# A nanobody against a DUF1491 family protein

We start with a nanobody modelled against a DUF1491 family protein, where it lies across a helix and the neighbouring strand.

Target: MRITSELFVSQLMRRVFNDGGFAAVERKGAESAGAIYIVTRDRLGQVTLYAPAFQSLVEESGTRAFVREAQTEEVEFRARFEREARFDPDFWLVEIETSEPEKYLEILEA

Starting nanobody: EVQLVESGGGVVQPGGSLRLSCVASRIIVRDSIMAWYRQTPGNQRDWLATIMIDGDTYYADSVKGRFTVSRDNAKNTVYLQMNSLRPEDTALYYCRDLLDGYWGQGTLVTVSS

Structure prediction before any mutation:
Amino acid sequence: MRITSELFVSQLMRRVFNDGGFAAVERKGAESAGAIYIVTRDRLGQVTLYAPAFQSLVEESGTRAFVREAQTEEVEFRARFEREARFDPDFWLVEIETSEPEKYLEILEA
Amino acid sequence: EVQLVESGGGVVQPGGSLRLSCVASRIIVRDSIMAWYRQTPGNQRDWLATIMIDGDTYYADSVKGRFTVSRDNAKNTVYLQMNSLRPEDTALYYCRDLLDGYWGQGTLVTVSS
Repeated sequence: MRITSELFVSQLMRRVFNDGGFAAVERKGAESAGAIYIVTRDRLGQVTLYAPAFQSLVEESGTRAFVREAQTEEVEFRARFEREARFDPDFWLVEIETSEPEKYLEILEA
Repeated sequence: EVQLVESGGGVVQPGGSLRLSCVASRIIVRDSIMAWYRQTPGNQRDWLATIMIDGDTYYADSVKGRFTVSRDNAKNTVYLQMNSLRPEDTALYYCRDLLDGYWGQGTLVTVSS
């Protein structure tokens, strides 16, 4: 079973809000199949990006898996975001506020 | 181009009530996730309330029980009912489309004793 990117994002945001967290789309992507990137930020301004796993990009399964990237500063994150937009204009960037991203995301080992 | 236009702000005494409106164009409110924020000078915008596509609502602790977000899909409008207003609620209030990232221009609420 495969759900659209927009539905995945809205369901994710609901789960975060339901647990008392905050969520917002920082960049809207293609509704049907845009790649989905998830970001968390700590109190010091450090950014953690959860990028789609290659298996999720090539598989037609309904489950989306992510790979945790090394934590960066906001400036470095923005630069990566700008580069990504030039090569893939259809991706989603979604911020979620949680100390337990694994509760919401299937995160594959690095 | 998406436009979100807030209105209903004004001056009110502590304990009073106001209802803010956010009229949307070029998006359909029922099909999006809509939220209210506020901002005081020199501070970041604070999230207050969200209404989901299916109508479920969520609130920040600071306003829970006093503020209610709702919508009228026929008017393509989102509302924020603000009750039991306090001086610290004085701020510029913004409507936001959380799926598309668009912000309104803001409407000023002043609560003064």

The structures and binding effects here are all predicted, not measured. Numbering runs sequentially along each chain and follows no antibody scheme.

On the target's helix, CDR1's I33 rests against S10 and M13. CDR2 surrounds target R14 with M52, D54 and D56, while binder W47, T50 and Y58 gather around target F17. On the strand, framework Y37 and W47 meet target F22, and CDR3's L98 makes a backbone hydrogen bond with target V25. Just beyond, binder D100 pairs with target K28.

## Along the helix

Our first step is D56→A, at an aspartate that forms a salt bridge with target R14. It scores below the baseline, our name for the best design so far, and is set aside. No reliable pose emerges, so we can only infer that this design depends on the bridge.

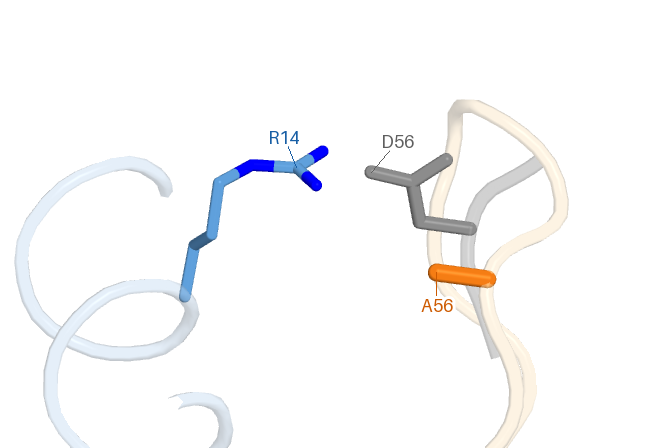
D56→A beside target R14, with the old side chain gray, the new one orange and target residues blue. In every panel, a dashed line is a polar contact in that particular model; only those that persist from model to model count as bonds in the text.

Next comes D54→S + G101→R. Binder D54 also bridges to target R14, while G101 in CDR3 grazes target V25. The pair is predicted to impair binding, and the nanobody's placement becomes uncertain. Either the lost charge or the added bulk could be responsible.

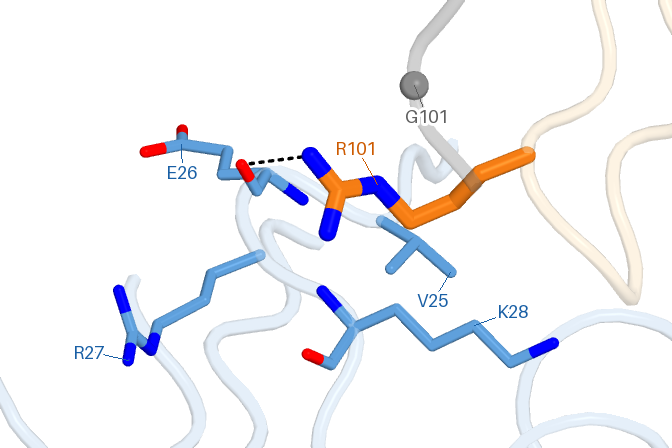
G101→R with target V25, E26, R27 and K28.

I33→L reshapes the side chain lying on target S10 and M13. Predicted affinity is lower, with no dependable pose to inspect. The two residues are the same size, so isoleucine's branch near the backbone may matter.

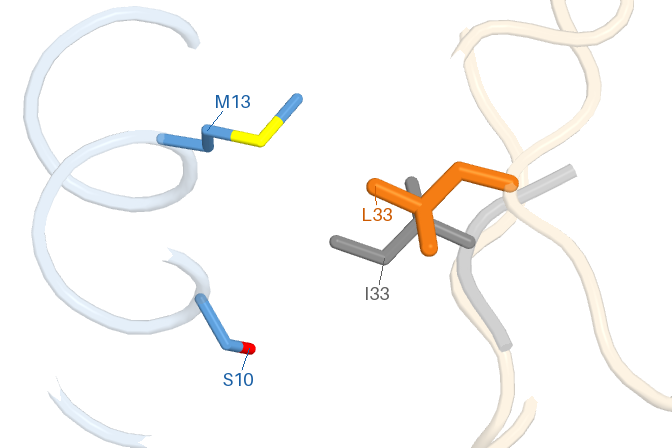
I33→L with target S10 and M13.

D54→M replaces a charged partner of target R14 with a flexible, nonpolar chain. The swap is predicted to diminish binding and leaves the pose unsettled, plausibly because methionine cannot form the salt bridge.

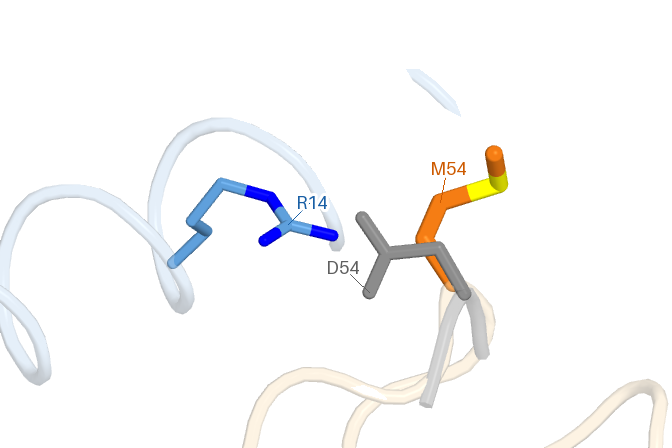
D54→M laid onto the earlier design's pose, beside target R14.

## The loop lysine and the helix face

Now take D100→N in CDR3, where the aspartate forms a salt bridge with target K28. This scores above the baseline and replaces it. The asparagine hydrogen-bonds to that lysine and lies against it, although binder L98 loses contact with target M13. A neutral amide may keep a polar contact while costing less to strip of water.

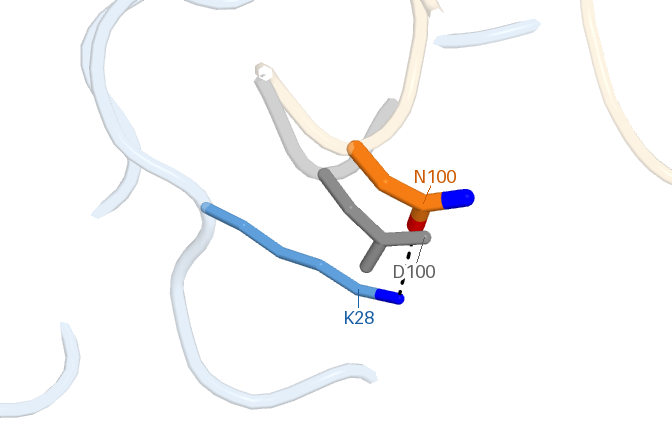
D100→N with target K28.

Back in CDR2 we have M52→F + Y58→F. The methionine leans on target R14; the tyrosine touches target F17 and N18 and hydrogen-bonds to the latter. Together the swaps are predicted to boost binding, and both carry forward. Binder F52 now spans target M13, R14 and F17, while F58 keeps only target F17. Broader nonpolar coverage of the helix is a likely reason, though we cannot divide the credit.

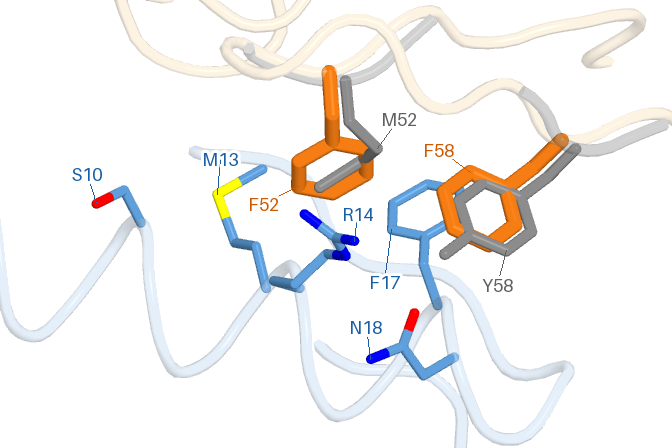
M52→F + Y58→F with target S10, M13, R14, F17 and N18.

## Between strand and helix

R96→Y + L98→E changes CDR3. Binder R96 skims target F22, A24 and V25, and L98 sits against target F17, F22 and A24. Predicted affinity is about the same, so the baseline stays. Both new residues hydrogen-bond to the backbone of target V25, and E98 touches target M13 and A24. However, binder Y37 leaves target F22, and N100 loses its hydrogen bond to target K28. Gains and losses may cancel.

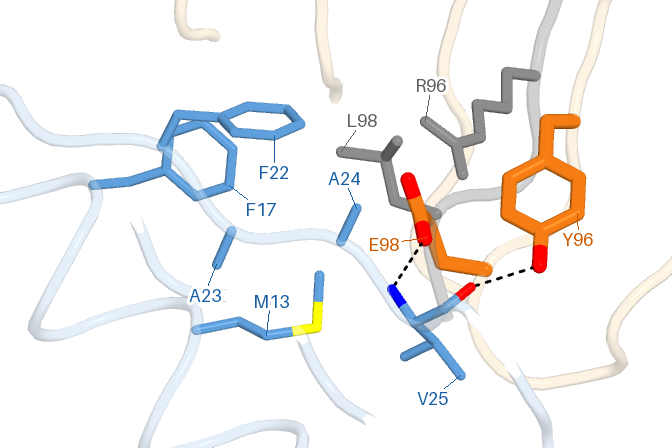
R96→Y + L98→E with target M13, F17 and F22 through V25.

F58→L puts a smaller, branched group where a ring meets target F17. It scores below the baseline. Leucine still reaches that residue, but binder T50, F52 and L98 lose contact with target F17, M13 and F22, respectively. The ring may help seat the wider interface.

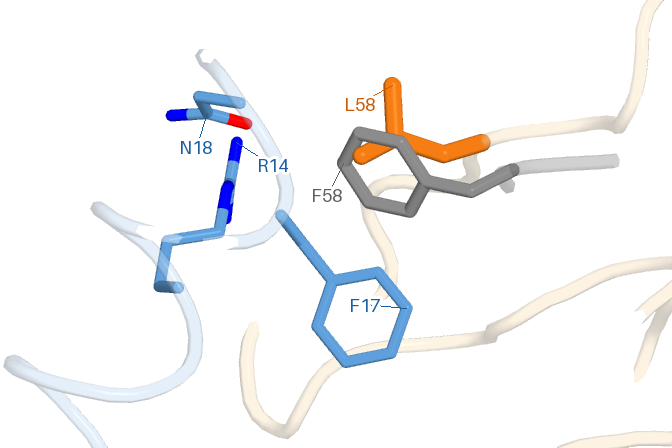
F58→L with target R14, F17 and N18.

With L99→S, we alter a CDR3 leucine that lightly brushes target E6, V9, S10, M13, V25, K28 and W92. Predicted affinity is far lower. Serine keeps only faint contact with target V25, K28 and W92. The leucine probably fills a largely nonpolar space between helix and strands, where light contacts add up.

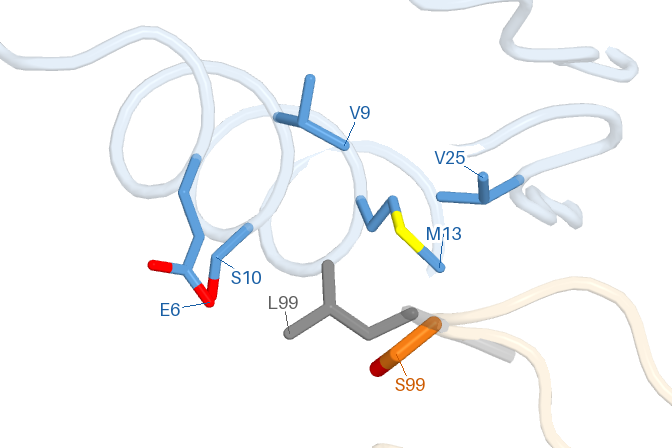
L99→S with target E6, V9, S10, M13 and V25.

F52→W + R96→F enlarges the ring on target M13, R14 and F17 and replaces the arginine skimming the strand. This step scores far below the baseline and yields no trustworthy pose. Tryptophan might crowd the helix, but either swap could be the cause.

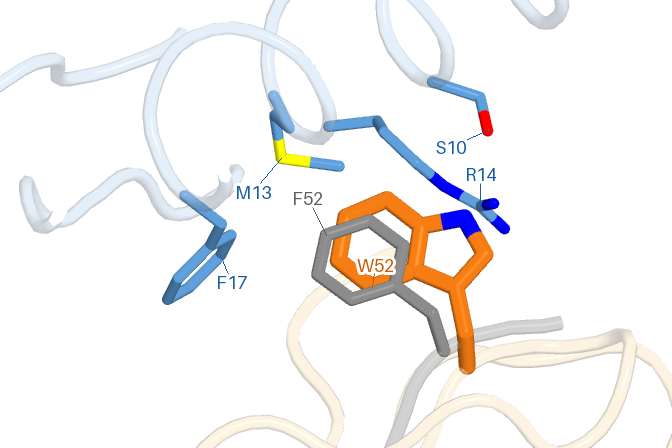
F52→W with target S10, M13, R14 and F17.

R96→E reverses the charge beside target F22, A24 and V25. It is predicted to impair binding. Glutamate makes no lasting target contact, and binder L98 comes away from target F22. Position 96 may work indirectly, by supporting the shape of CDR3.

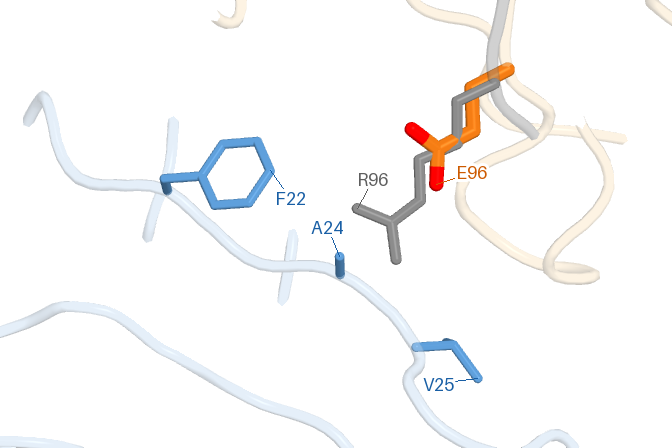
R96→E with target F22, A24 and V25.

I33→V trims one carbon from the side chain on target S10 and M13. Predicted affinity is lower. Valine retains target M13 but loses S10, suggesting that reach matters here as well as branching.

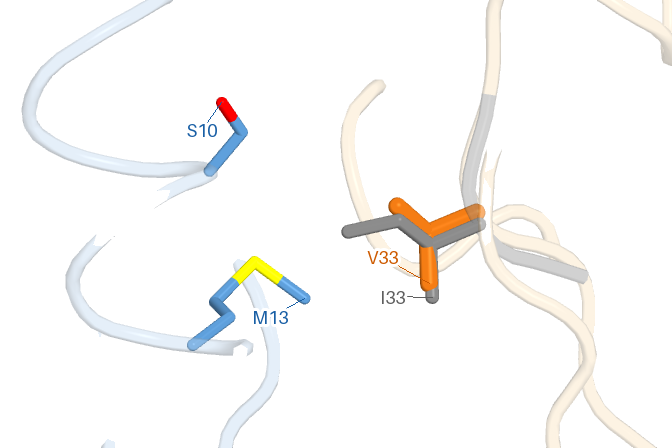
I33→V with target S10 and M13.

L99→D places a charge where leucine loosely spans helix and strands. The swap is predicted to diminish binding sharply. Aspartate only grazes target M13, V25 and K28, while binder I33 loses target M13 and L98 loses target F22. As with serine, a short polar group seems poorly suited to this space.

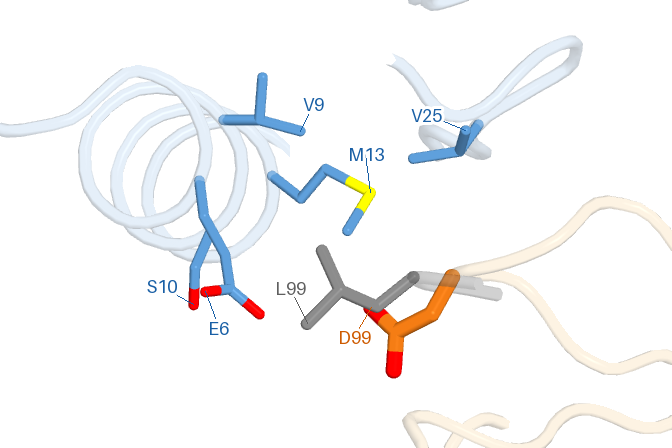
L99→D with target E6, V9, S10, M13 and V25.

## Around the helix arginine and its neighbours

We return to D56→A, now on a baseline carrying F52, F58 and N100. Here the aspartate both lies against target R14 and bridges to it. The swap is predicted to improve binding and joins the baseline. Alanine hardly reaches the arginine, so its contacts do not explain why the earlier result reverses. Perhaps the intervening swaps make this bridge dispensable while binder D54 keeps its own.

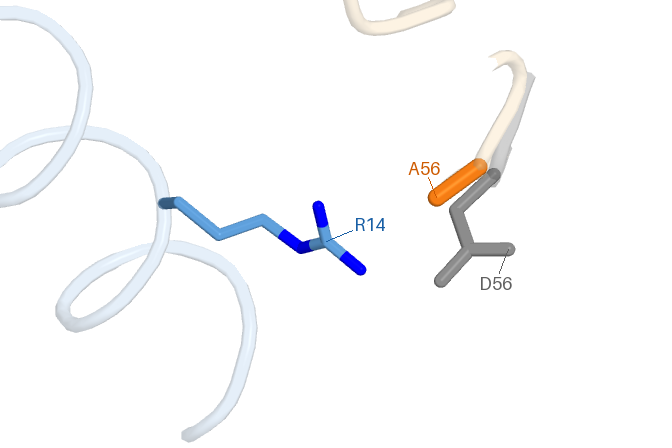
D56→A with target R14.

F58→M + R96→N changes the ring now resting on target R14 and F17, along with the arginine near the strand. Predicted affinity is much lower, and the pose is unreliable. Losing the ring could contribute, as the leucine variant suggests, but this step does not isolate it.

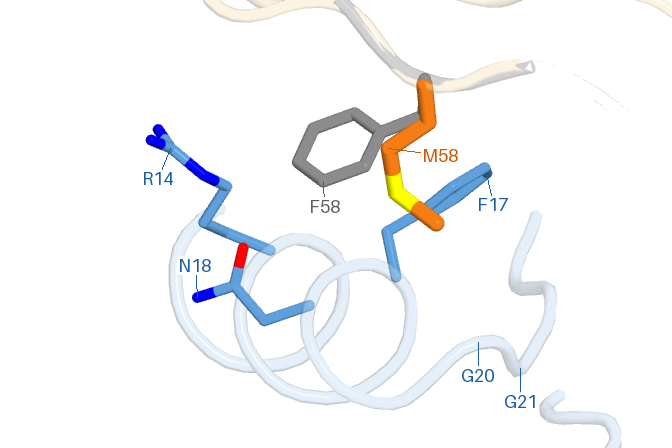
F58→M laid onto the earlier design's pose, with target R14, F17 and N18.

L99→V shortens the leucine, which in this baseline presses on target E6. It scores below the baseline. Valine settles against target M13, V25 and W92, but binder I33 loses target S10 and L98 loses target F22. Seating a shorter side chain may shift the nanobody at the expense of other contacts.

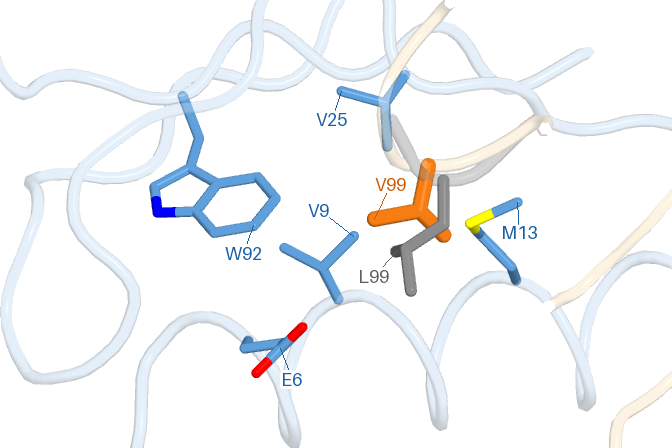
L99→V with target E6, V9, M13, V25 and W92.

F52→I exchanges the ring across target M13, R14 and F17 for a branched chain. This is predicted to impair binding severely, and no clear placement emerges. A flat ring of phenylalanine's size probably fits this surface better.

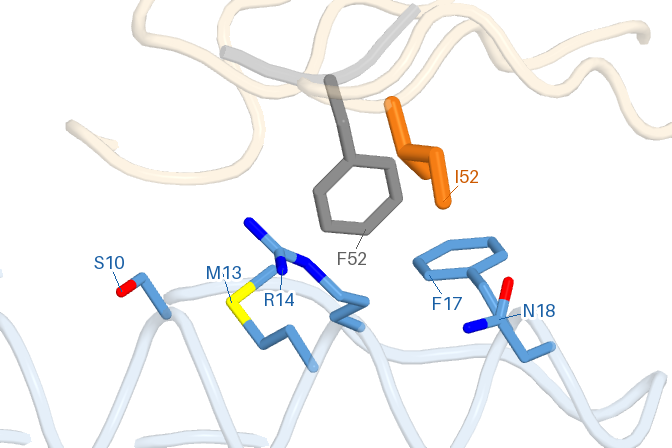
F52→I with target S10, M13, R14, F17 and N18.

D54→N turns the aspartate bridging to target R14 into an amide of similar shape. It scores far below the baseline. Asparagine still hydrogen-bonds to the arginine, which suggests that the charge itself matters, in keeping with the serine and methionine variants.

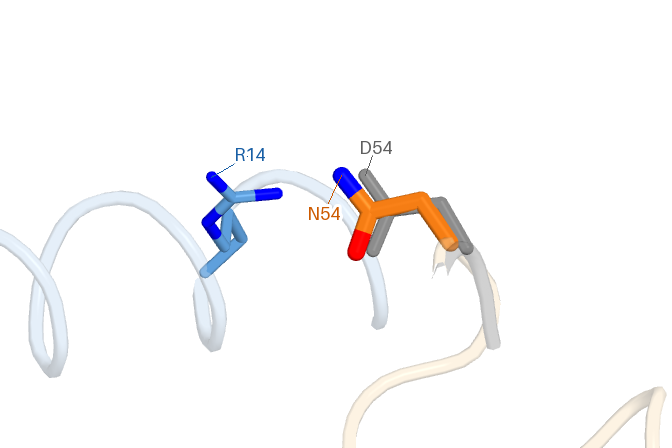
D54→N with target R14.

## The whole interface

The best design carries M52→F + D56→A + Y58→F + D100→N. Its predicted affinity is far higher than the starting design's, and its interface is modelled with confidence.

Final nanobody: EVQLVESGGGVVQPGGSLRLSCVASRIIVRDSIMAWYRQTPGNQRDWLATIFIDGATFYADSVKGRFTVSRDNAKNTVYLQMNSLRPEDTALYYCRDLLNGYWGQGTLVTVSS

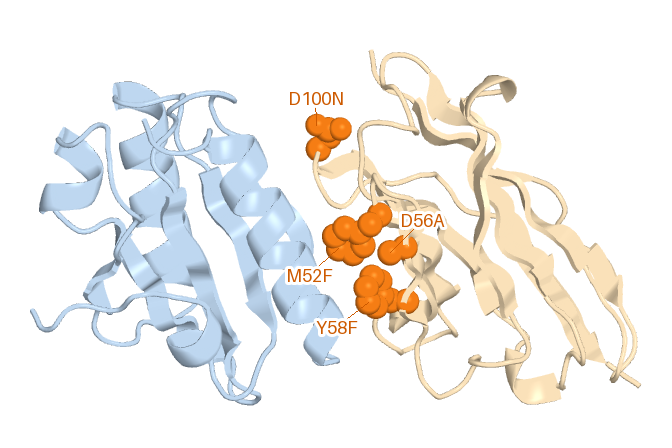
The final complex, with the target pale blue, the binder pale orange and side chains that differ from the start as orange spheres.

So what does this target want? On its helix, the predictions favor phenylalanines at binder positions 52 and 58, covering target M13, R14 and F17, and isoleucine at 33 against target S10 and M13. They favor a negative charge at binder 54 for target R14, but neutral asparagine at 100 for target K28. Alanine at binder 56 is favored only in the design already carrying F52, F58 and N100.

Toward the strand, the favored design keeps binder Y37 and W47 on target F22, L98 bonded to the backbone of target V25, and leucine at 99. The predictions argue against short or polar residues at binder 99, neutralizing 54, making 96 acidic, and trading the rings at 52 or 58 for branched chains.